# Tuning an antibody against a bacterial dehydratase

The target is 4a-hydroxytetrahydrobiopterin dehydratase from Bacteroidota, or possibly one domain of it. The site is mostly helical, with a few loop residues, and mixes alanine-rich patches with charged and polar side chains.

Target sequence: MAGNNRNHLWDHKETRLERTFVLPSFQASLDFVAAVGAIAEACNHHPFIAIDYRTVVLYSTTHDEGNVVTDLDHELAQKIDAAFAAVD

Starting antibody Fv: VH: QVQLQQPGAELVQPGTSVRLSCKASGYTFTKDIMHWVKQRPGQGLEWIGEIIPFVGAANYNEKFKTKATLTVDKSSSTAYMQLSSLTSEDSAVYYCTRFNSYGNKRAYWGQGTLVTVSA VL: DIQMTQSPASLSASVGETVTITCRASGNVRKYFAWYQQKQGKSPQLLVYNTDKLADGVPSRFSGSESGTQYSLKINSLQPEDFGSYYCQHSLSTPPTFGSGTKLELK

The two are predicted to dock like this:
Amino acid sequence: MAGNNRNHLWDHKETRLERTFVLPSFQASLDFVAAVGAIAEACNHHPFIAIDYRTVVLYSTTHDEGNVVTDLDHELAQKIDAAFAAVD
Amino acid sequence: QVQLQQPGAELVQPGTSVRLSCKASGYTFTKDIMHWVKQRPGQGLEWIGEIIPFVGAANYNEKFKTKATLTVDKSSSTAYMQLSSLTSEDSAVYYCTRFNSYGNKRAYWGQGTLVTVSA
Amino acid sequence: DIQMTQSPASLSASVGETVTITCRASGNVRKYFAWYQQKQGKSPQLLVYNTDKLADGVPSRFSGSESGTQYSLKINSLQPEDFGSYYCQHSLSTPPTFGSGTKLELK
């Protein structure tokens, strides 16, 4: 069995993790982003957030380390995925 | 002033369940993550899990995944932890906390609830 | 999971002495490391976060440091209020884990 892919639903770029989320409505997009905001504040680690109607795009990188992916990004992504599963 | 209020003690019988409460005040309950920690004498501190109050999503330490269930009531700013199938191993002090995780300096702890599972 | 091996389990010291408590992490936790003080009958209180940053209100006689996977809490010139238990904790990832504790006793 191949090893586990950490945060396999996210696109693993050299400088960031990315994921696009599709919500059932614009209000659901806003509610999801509010949850992402709460997670980011709790983790003291903040993603780029773009809302395009029912689509939410998130990028996560660690600026203090020269715009690379660190464990902070992976932990943030994991919590965001849990939040999406609870909302969707 | 941030406060996390917990009842001081619960005396319970083996094989039953108990629900511990943690009432938060002094901050916006849905803008942080609530953690739960167990402390037995001589055993130190163990992280049980966390809950994201905004959505009610919980993450558990694998050791406690079948023992503990975390919930929240947003309208009363209260977090709950239910402990099931109680044994003497569950006798401990249980804290709710906004502790330091992910490198931030927040550290607010409840006073703890002493759970005693009597024979 | 990353485990914290804390030493010593207990330590006797006099007021005015300097003491050091150590923890070894079983994996690389980088800067995501904290120290807590717990006085008898009280909840844990944060002393140090991010390895070497003092929490608000913590006297400068407390300091944290690292060397590889080993982390140290140093208390210069012990005061009577410093006696109690001390715990290390990593906060890099889930689950965060704690050391087994060090009881710092007078004498």

We have no binding measurements: every structure and effect here comes from a computer model. Antibody residues carry H: or L: for the heavy or light chain and are numbered sequentially along each. Residues without a prefix, such as L72, belong to the target. Each step modifies the template, meaning the best design so far.

Step 1. The binder bearing H:Y102→Q is predicted to hold the target better than the starting design. In CDR-H3, the tyrosine lies against C43, E75 and K79 and hydrogen-bonds to K79. Glutamine gives these up and touches L72. The contacts do not explain the gain, though the ring may be too bulky here. This variant becomes the template.

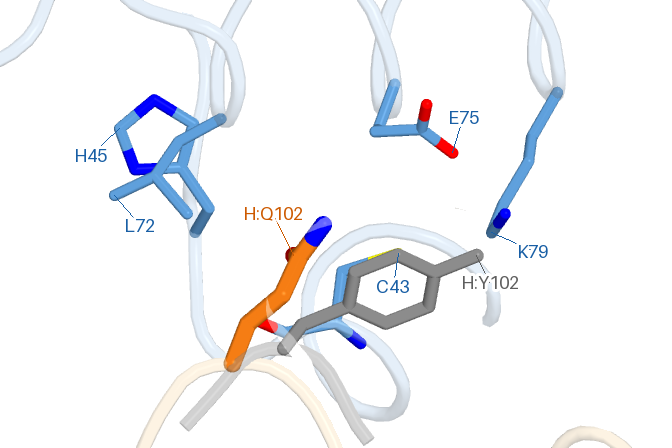
H:Y102→Q near C43, L72, E75 and K79, with the old side chain gray, the new one orange and target residues blue. Here and below, any dashes link polar atoms that lie close in one sampled model; the discussion ignores those that don't recur across predictions.

Step 2. For H:G103→T, the computed effect on binding is strongly unfavorable. This CDR-H3 glycine only grazes N44, yet with threonine the model cannot place the antibody reliably. The loop may need glycine's backbone freedom, or lack room for a branched side chain. The glycine stays.

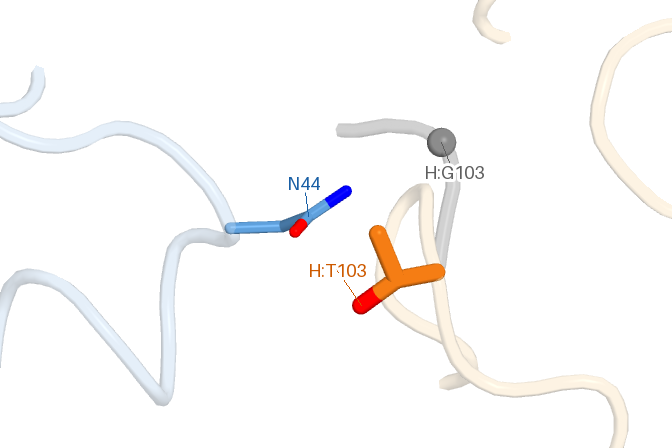
H:G103→T beside N44, overlaid on the template's pose.

Step 3. L:S93→Y comes out as destabilizing for the modelled complex. The CDR-L3 serine rests against E75, whereas tyrosine touches and hydrogen-bonds to D71. The new bond apparently does not make up for the lost fit at E75, so serine is kept.

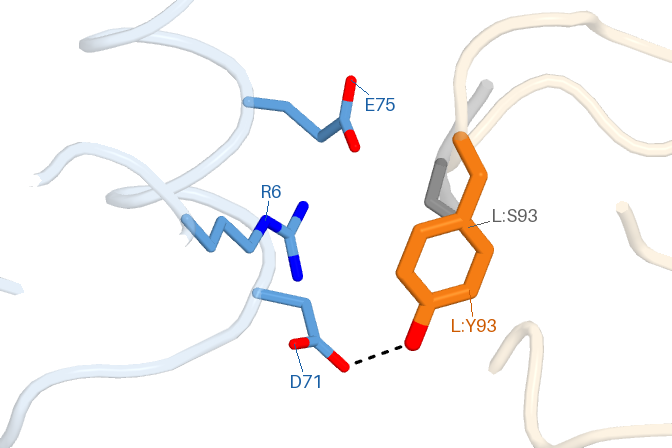
L:S93→Y with R6, D71 and E75.

Step 4. Per the model, combining H:I33→P, H:E50→R, H:F54→R and L:T94→D probably impairs recognition severely. No dependable pose emerges. In the template, H:I33 touches A42 and K79, H:E50 forms a salt bridge with K79, H:F54 covers A34 and A35, and L:T94 hydrogen-bonds to E75. Putting a positive charge opposite K79 is a plausible culprit, but the substitutions cannot be separated. All are dropped.

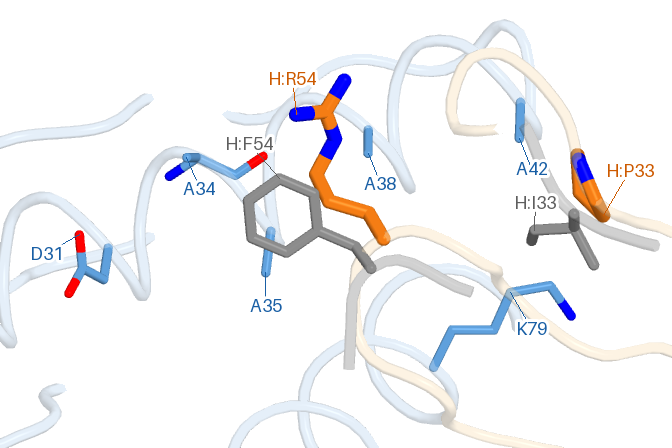
H:F54→R and H:I33→P near A34, A35, A42 and K79, overlaid on the template's pose.

Step 5. Given H:I52→W, the variant is expected to fall far short of the template in binding. The CDR-H2 isoleucine makes a hydrophobic contact with I39, and tryptophan leaves the binding geometry uncertain. Its double ring is probably too large for the space, and isoleucine remains.

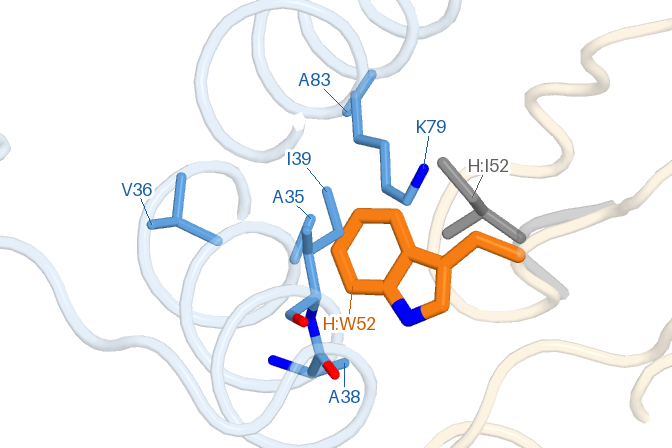
H:I52→W among A35, I39, K79 and A83, overlaid on the template's pose.

Step 6. H:F54→I produces tighter predicted binding. Both side chains cover A34 and A35 from CDR-H2, while elsewhere H:I33 loses touch with K79. The contacts offer no clear reason, but a compact hydrophobic group may sit more comfortably on these alanines than a ring does. The substitution joins the template.

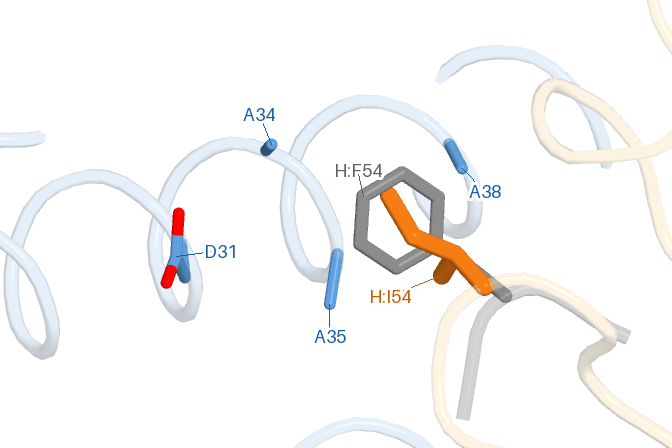
H:F54→I with D31, A34, A35 and A38.

Step 7. With L:Y32→R, the binder sticks to the modelled target better than the template does. In CDR-L1, arginine keeps tyrosine's contact with L72 and adds hydrogen bonds to the backbone of C43 and N44. L:R30 also picks up L72 as H:Q102 leaves it. Arginine seems suited to both jobs, with a greasy stem for the leucine and a tip that donates to backbone carbonyls. It is carried forward.

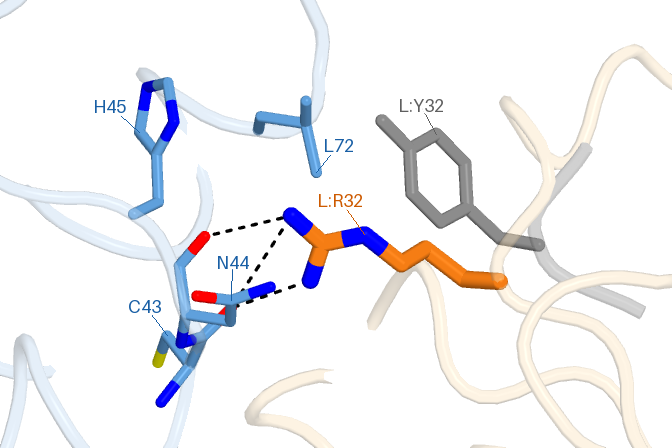
L:Y32→R with C43, N44, H45 and L72.

Step 8. The joint effect of H:A57→F, H:S101→D, L:R32→K and L:L92→D is predicted to be very unfavorable for binding. The model finds no trustworthy arrangement. Beforehand, H:A57 touches A82, H:S101 bonds to the A42 backbone, L:R32 bonds to the C43 and N44 backbone, and L:L92 rests on D71 and L72. Crowding at A82 or charge repulsion at D71 could contribute, but neither is isolated. The template stands.

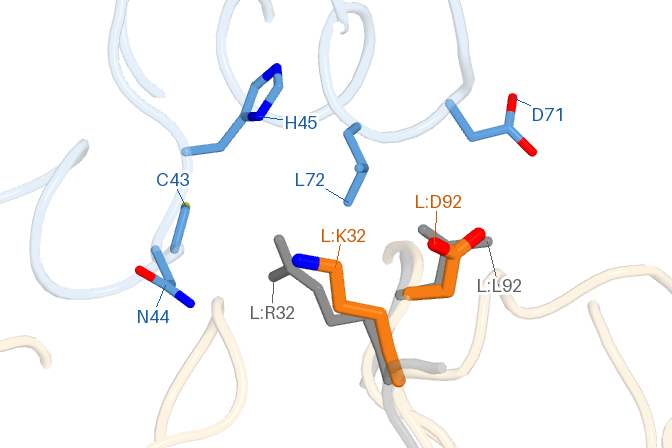
L:R32→K and L:L92→D near C43, N44, D71 and L72, overlaid on the template's pose.

Step 9. Together, H:I54→V, H:S101→T, H:Q102→L and H:G103→V are computed to destabilize binding heavily. H:V54 still covers A34 and A35, and H:L102 still meets N44. However, the hydrogen bonds from H:S101 and H:Q102 to the backbone of A42 and E41 disappear, and H:T101 and H:V103 merely brush E41. The contacts of H:A57 with A82 and L:L92 with D71 also go. Replacing the glycine echoes step 2, though it may not be the cause. None is kept.

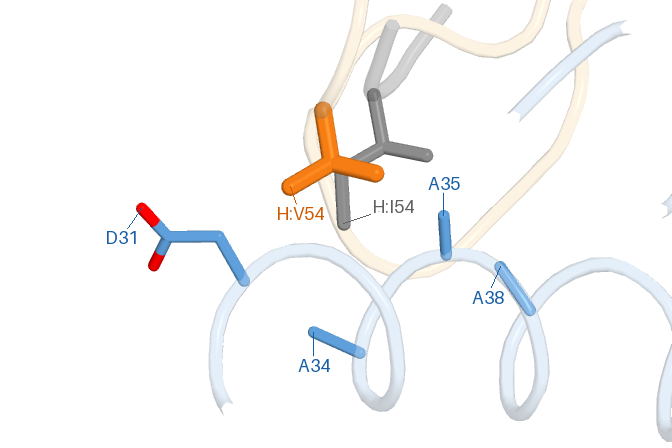
H:I54→V with D31, A34, A35 and A38.

Step 10. According to the model, the set H:S101→Y, L:R30→K, L:S93→N and L:T94→N probably leaves recognition about the same. H:Y101 trades the bond to the A42 backbone for packing along A42, C43 and N44. L:K30 preserves the E65 salt bridge. L:N94 loses threonine's bonds to E75, but L:N93 gains one through its backbone and L:R32 forms a salt bridge there. Gains and losses may cancel, and the template is unchanged.

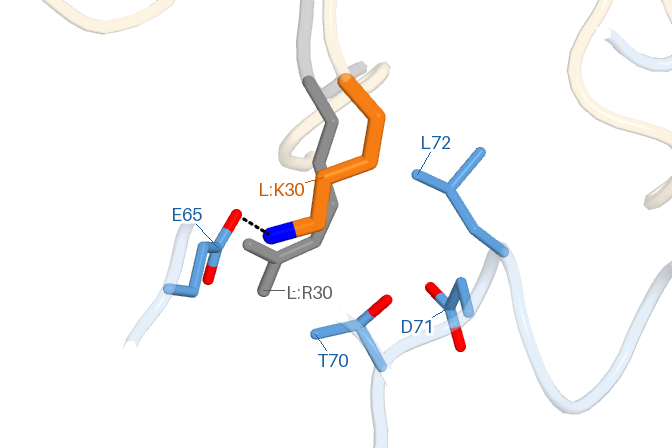
L:R30→K with E65, T70, D71 and L72.

Step 11. Given L:R30→Y, the variant should roughly equal the template in predicted binding. Tyrosine in CDR-L1 gives up the salt bridge but lies against the same residues, E65, T70 and L72. Covering this patch seems to serve as well as pairing with its charge. The template keeps arginine.

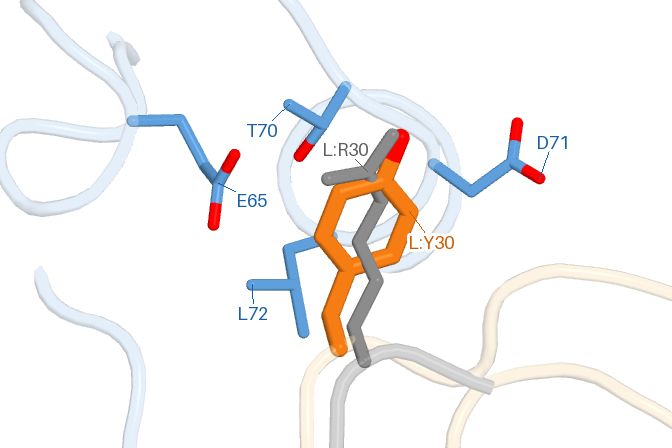
L:R30→Y with E65, T70, D71 and L72.

Step 12. H:Q102→A yields about equivalent computed binding. Glutamine bonds to the E41 backbone and touches N44, while alanine nestles against C43 and N44 and bonds to N44 through its own backbone. A long side chain thus appears unnecessary. With no clear gain, it is not adopted.

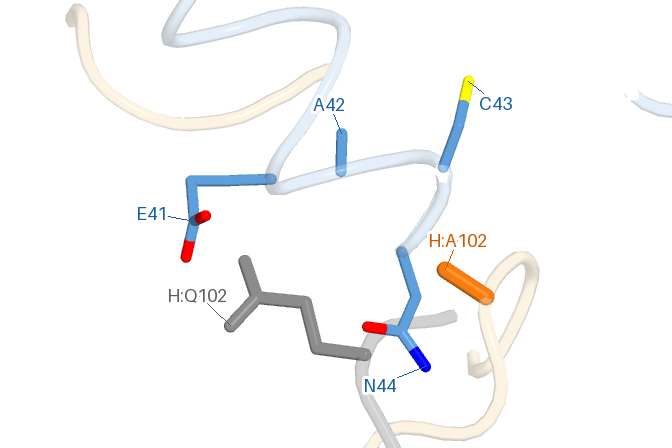
H:Q102→A with E41, A42, C43 and N44, the template overlaid on the variant's pose.

Step 13. The binder bearing H:N100→P, H:Q102→A, L:R30→Y and L:T94→D is predicted to grip the target better than the template. Proline just reaches A42, where asparagine had no lasting contact. H:A102 touches E41 and N44 and forms a backbone-to-backbone bond with E41. L:Y30 replaces the salt bridge with packing across E65, T70, D71 and L72. L:D94 loses threonine's bonds to E75, while L:R32 lets go of N44 and pairs with E75.

The alanine and tyrosine were each neutral alone, so the gain may come from proline stiffening CDR-H3, from the aspartate, or from the combination. All four enter the template.

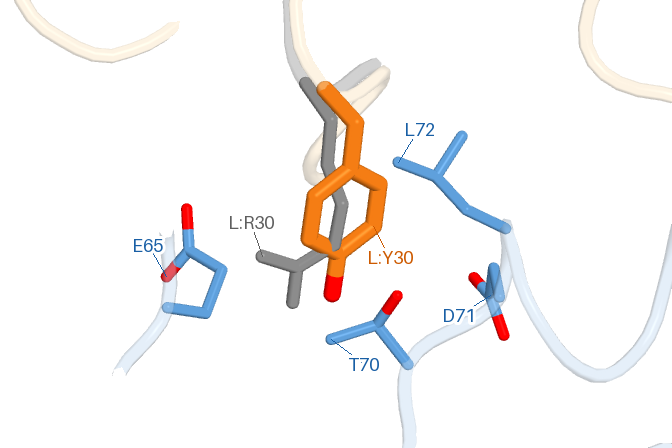
L:R30→Y with E65, T70, D71 and L72.

Step 14. For L:R32→D, the predicted effect on binding is sharply unfavorable. Aspartate keeps none of arginine's contacts with C43, L72 and E75. The hydrogen bonds from H:N59 to Q78 and from L:S93 to E75 vanish too. A short, negative side chain probably cannot span this gap and is repelled by E75. Arginine stays.

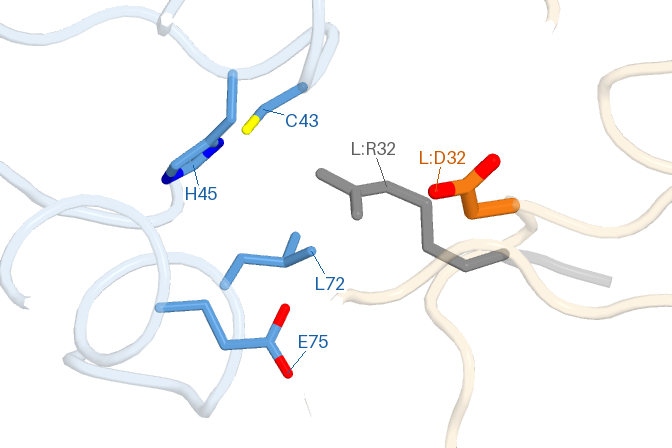
L:R32→D with C43, H45, L72 and E75.

Step 15. L:Y30→F registers as roughly neutral for modelled binding. Phenylalanine retains E65, T70 and L72 and loses only D71, suggesting that the hydroxyl adds little. Tyrosine is retained.

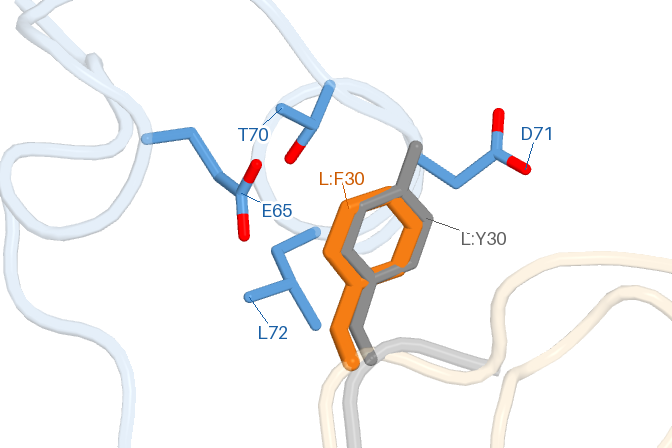
L:Y30→F with E65, T70, D71 and L72.

Step 16. Per the model, H:I33→N probably impairs recognition. Both residues touch A42 from CDR-H1, but a polar amide is likely a poorer partner for its methyl group. L:R32 also regains N44 at the cost of its E75 salt bridge and its packing against C43. The template keeps isoleucine.

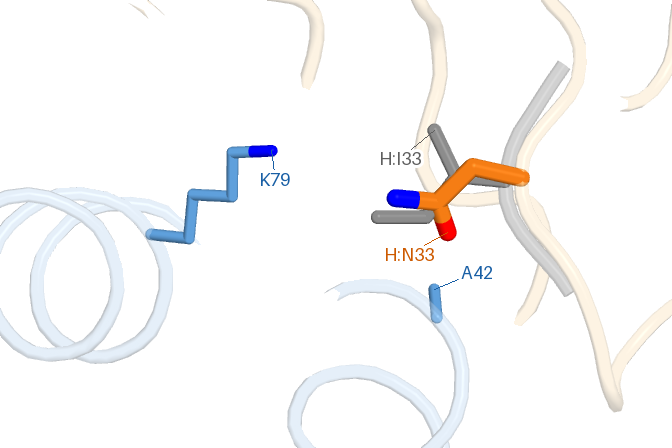
H:I33→N with A42 and K79.

Step 17. Given H:N59→Y, the variant is expected to bind far less well than the template. In CDR-H2, tyrosine keeps asparagine's hydrogen bond to Q78 and adds packing against it, so the contacts do not account for the drop. The ring may simply be hard to accommodate, and it is discarded.

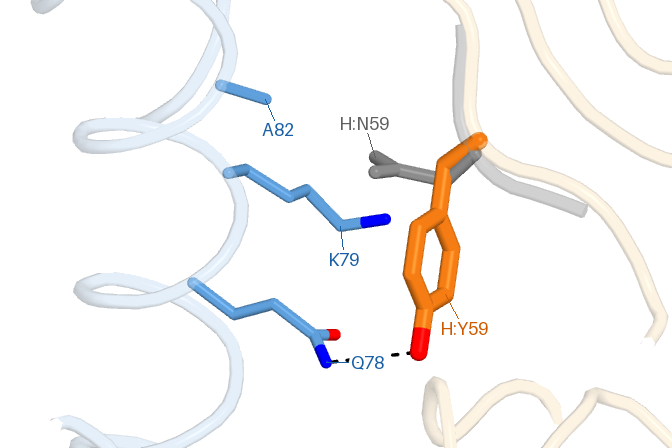
H:N59→Y with Q78, K79 and A82.

Step 18. H:V55→W produces much looser predicted binding. The CDR-H2 valine sits on A83, A86 and V87. Tryptophan leaves A86, reaches D31, F32 and A35, and bonds to the A83 backbone. Meanwhile H:I33 loses A42, H:A57 loses A82 and H:N59 loses Q78. The large ring appears to gain its contacts by displacing the heavy chain, so valine stays.

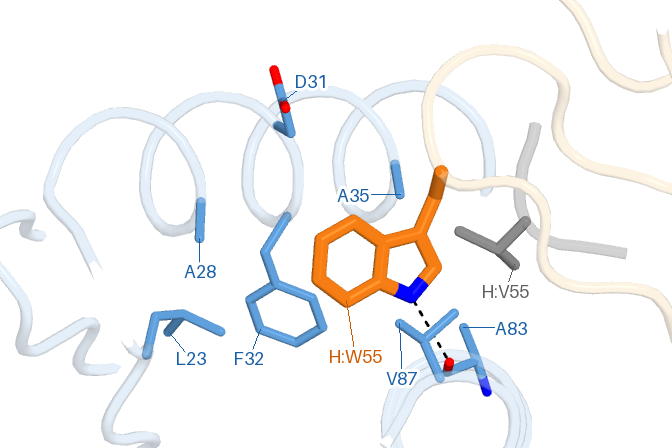
H:V55→W with D31, F32, A35, A83 and V87.

The best design overall is that of step 13, with a confidently modelled interface and far better predicted binding than the start. It carries H:F54→I, H:N100→P, H:Y102→A, L:R30→Y, L:Y32→R and L:T94→D.

Final sequence: VH: QVQLQQPGAELVQPGTSVRLSCKASGYTFTKDIMHWVKQRPGQGLEWIGEIIPIVGAANYNEKFKTKATLTVDKSSSTAYMQLSSLTSEDSAVYYCTRFPSAGNKRAYWGQGTLVTVSA VL: DIQMTQSPASLSASVGETVTITCRASGNVYKRFAWYQQKQGKSPQLLVYNTDKLADGVPSRFSGSESGTQYSLKINSLQPEDFGSYYCQHSLSDPPTFGSGTKLELK

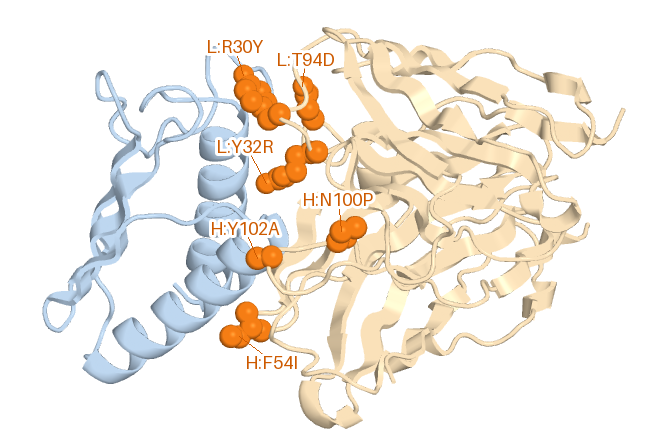
The final complex, with the target pale blue, the binder pale orange and side chains that differ from the start as orange spheres.

So what does this target want? On its alanine-rich helices, the predictions favor compact hydrophobic side chains: H:I33 on A42, H:I52 on I39, H:I54 on A34 and A35, and H:V55 on A83, A86 and V87. In CDR-H3, they favor glutamine or alanine over tyrosine at H:102, and glycine at H:103.

On the polar side, they favor arginine at L:32, reaching the C43 backbone, L72 and E75, along with serine at L:93 for E75 and asparagine at H:59 for Q78. L:30 accepts arginine or an aromatic ring over E65, T70 and L72. H:E50 pairs with K79, H:A57 meets A82 and L:L92 meets D71, though none was tested alone.

The predictions argue against a negative charge at L:32, a polar amide at H:33, a branched residue at H:103, and large rings at H:52, H:55, H:59 or L:93, even when those rings add contacts.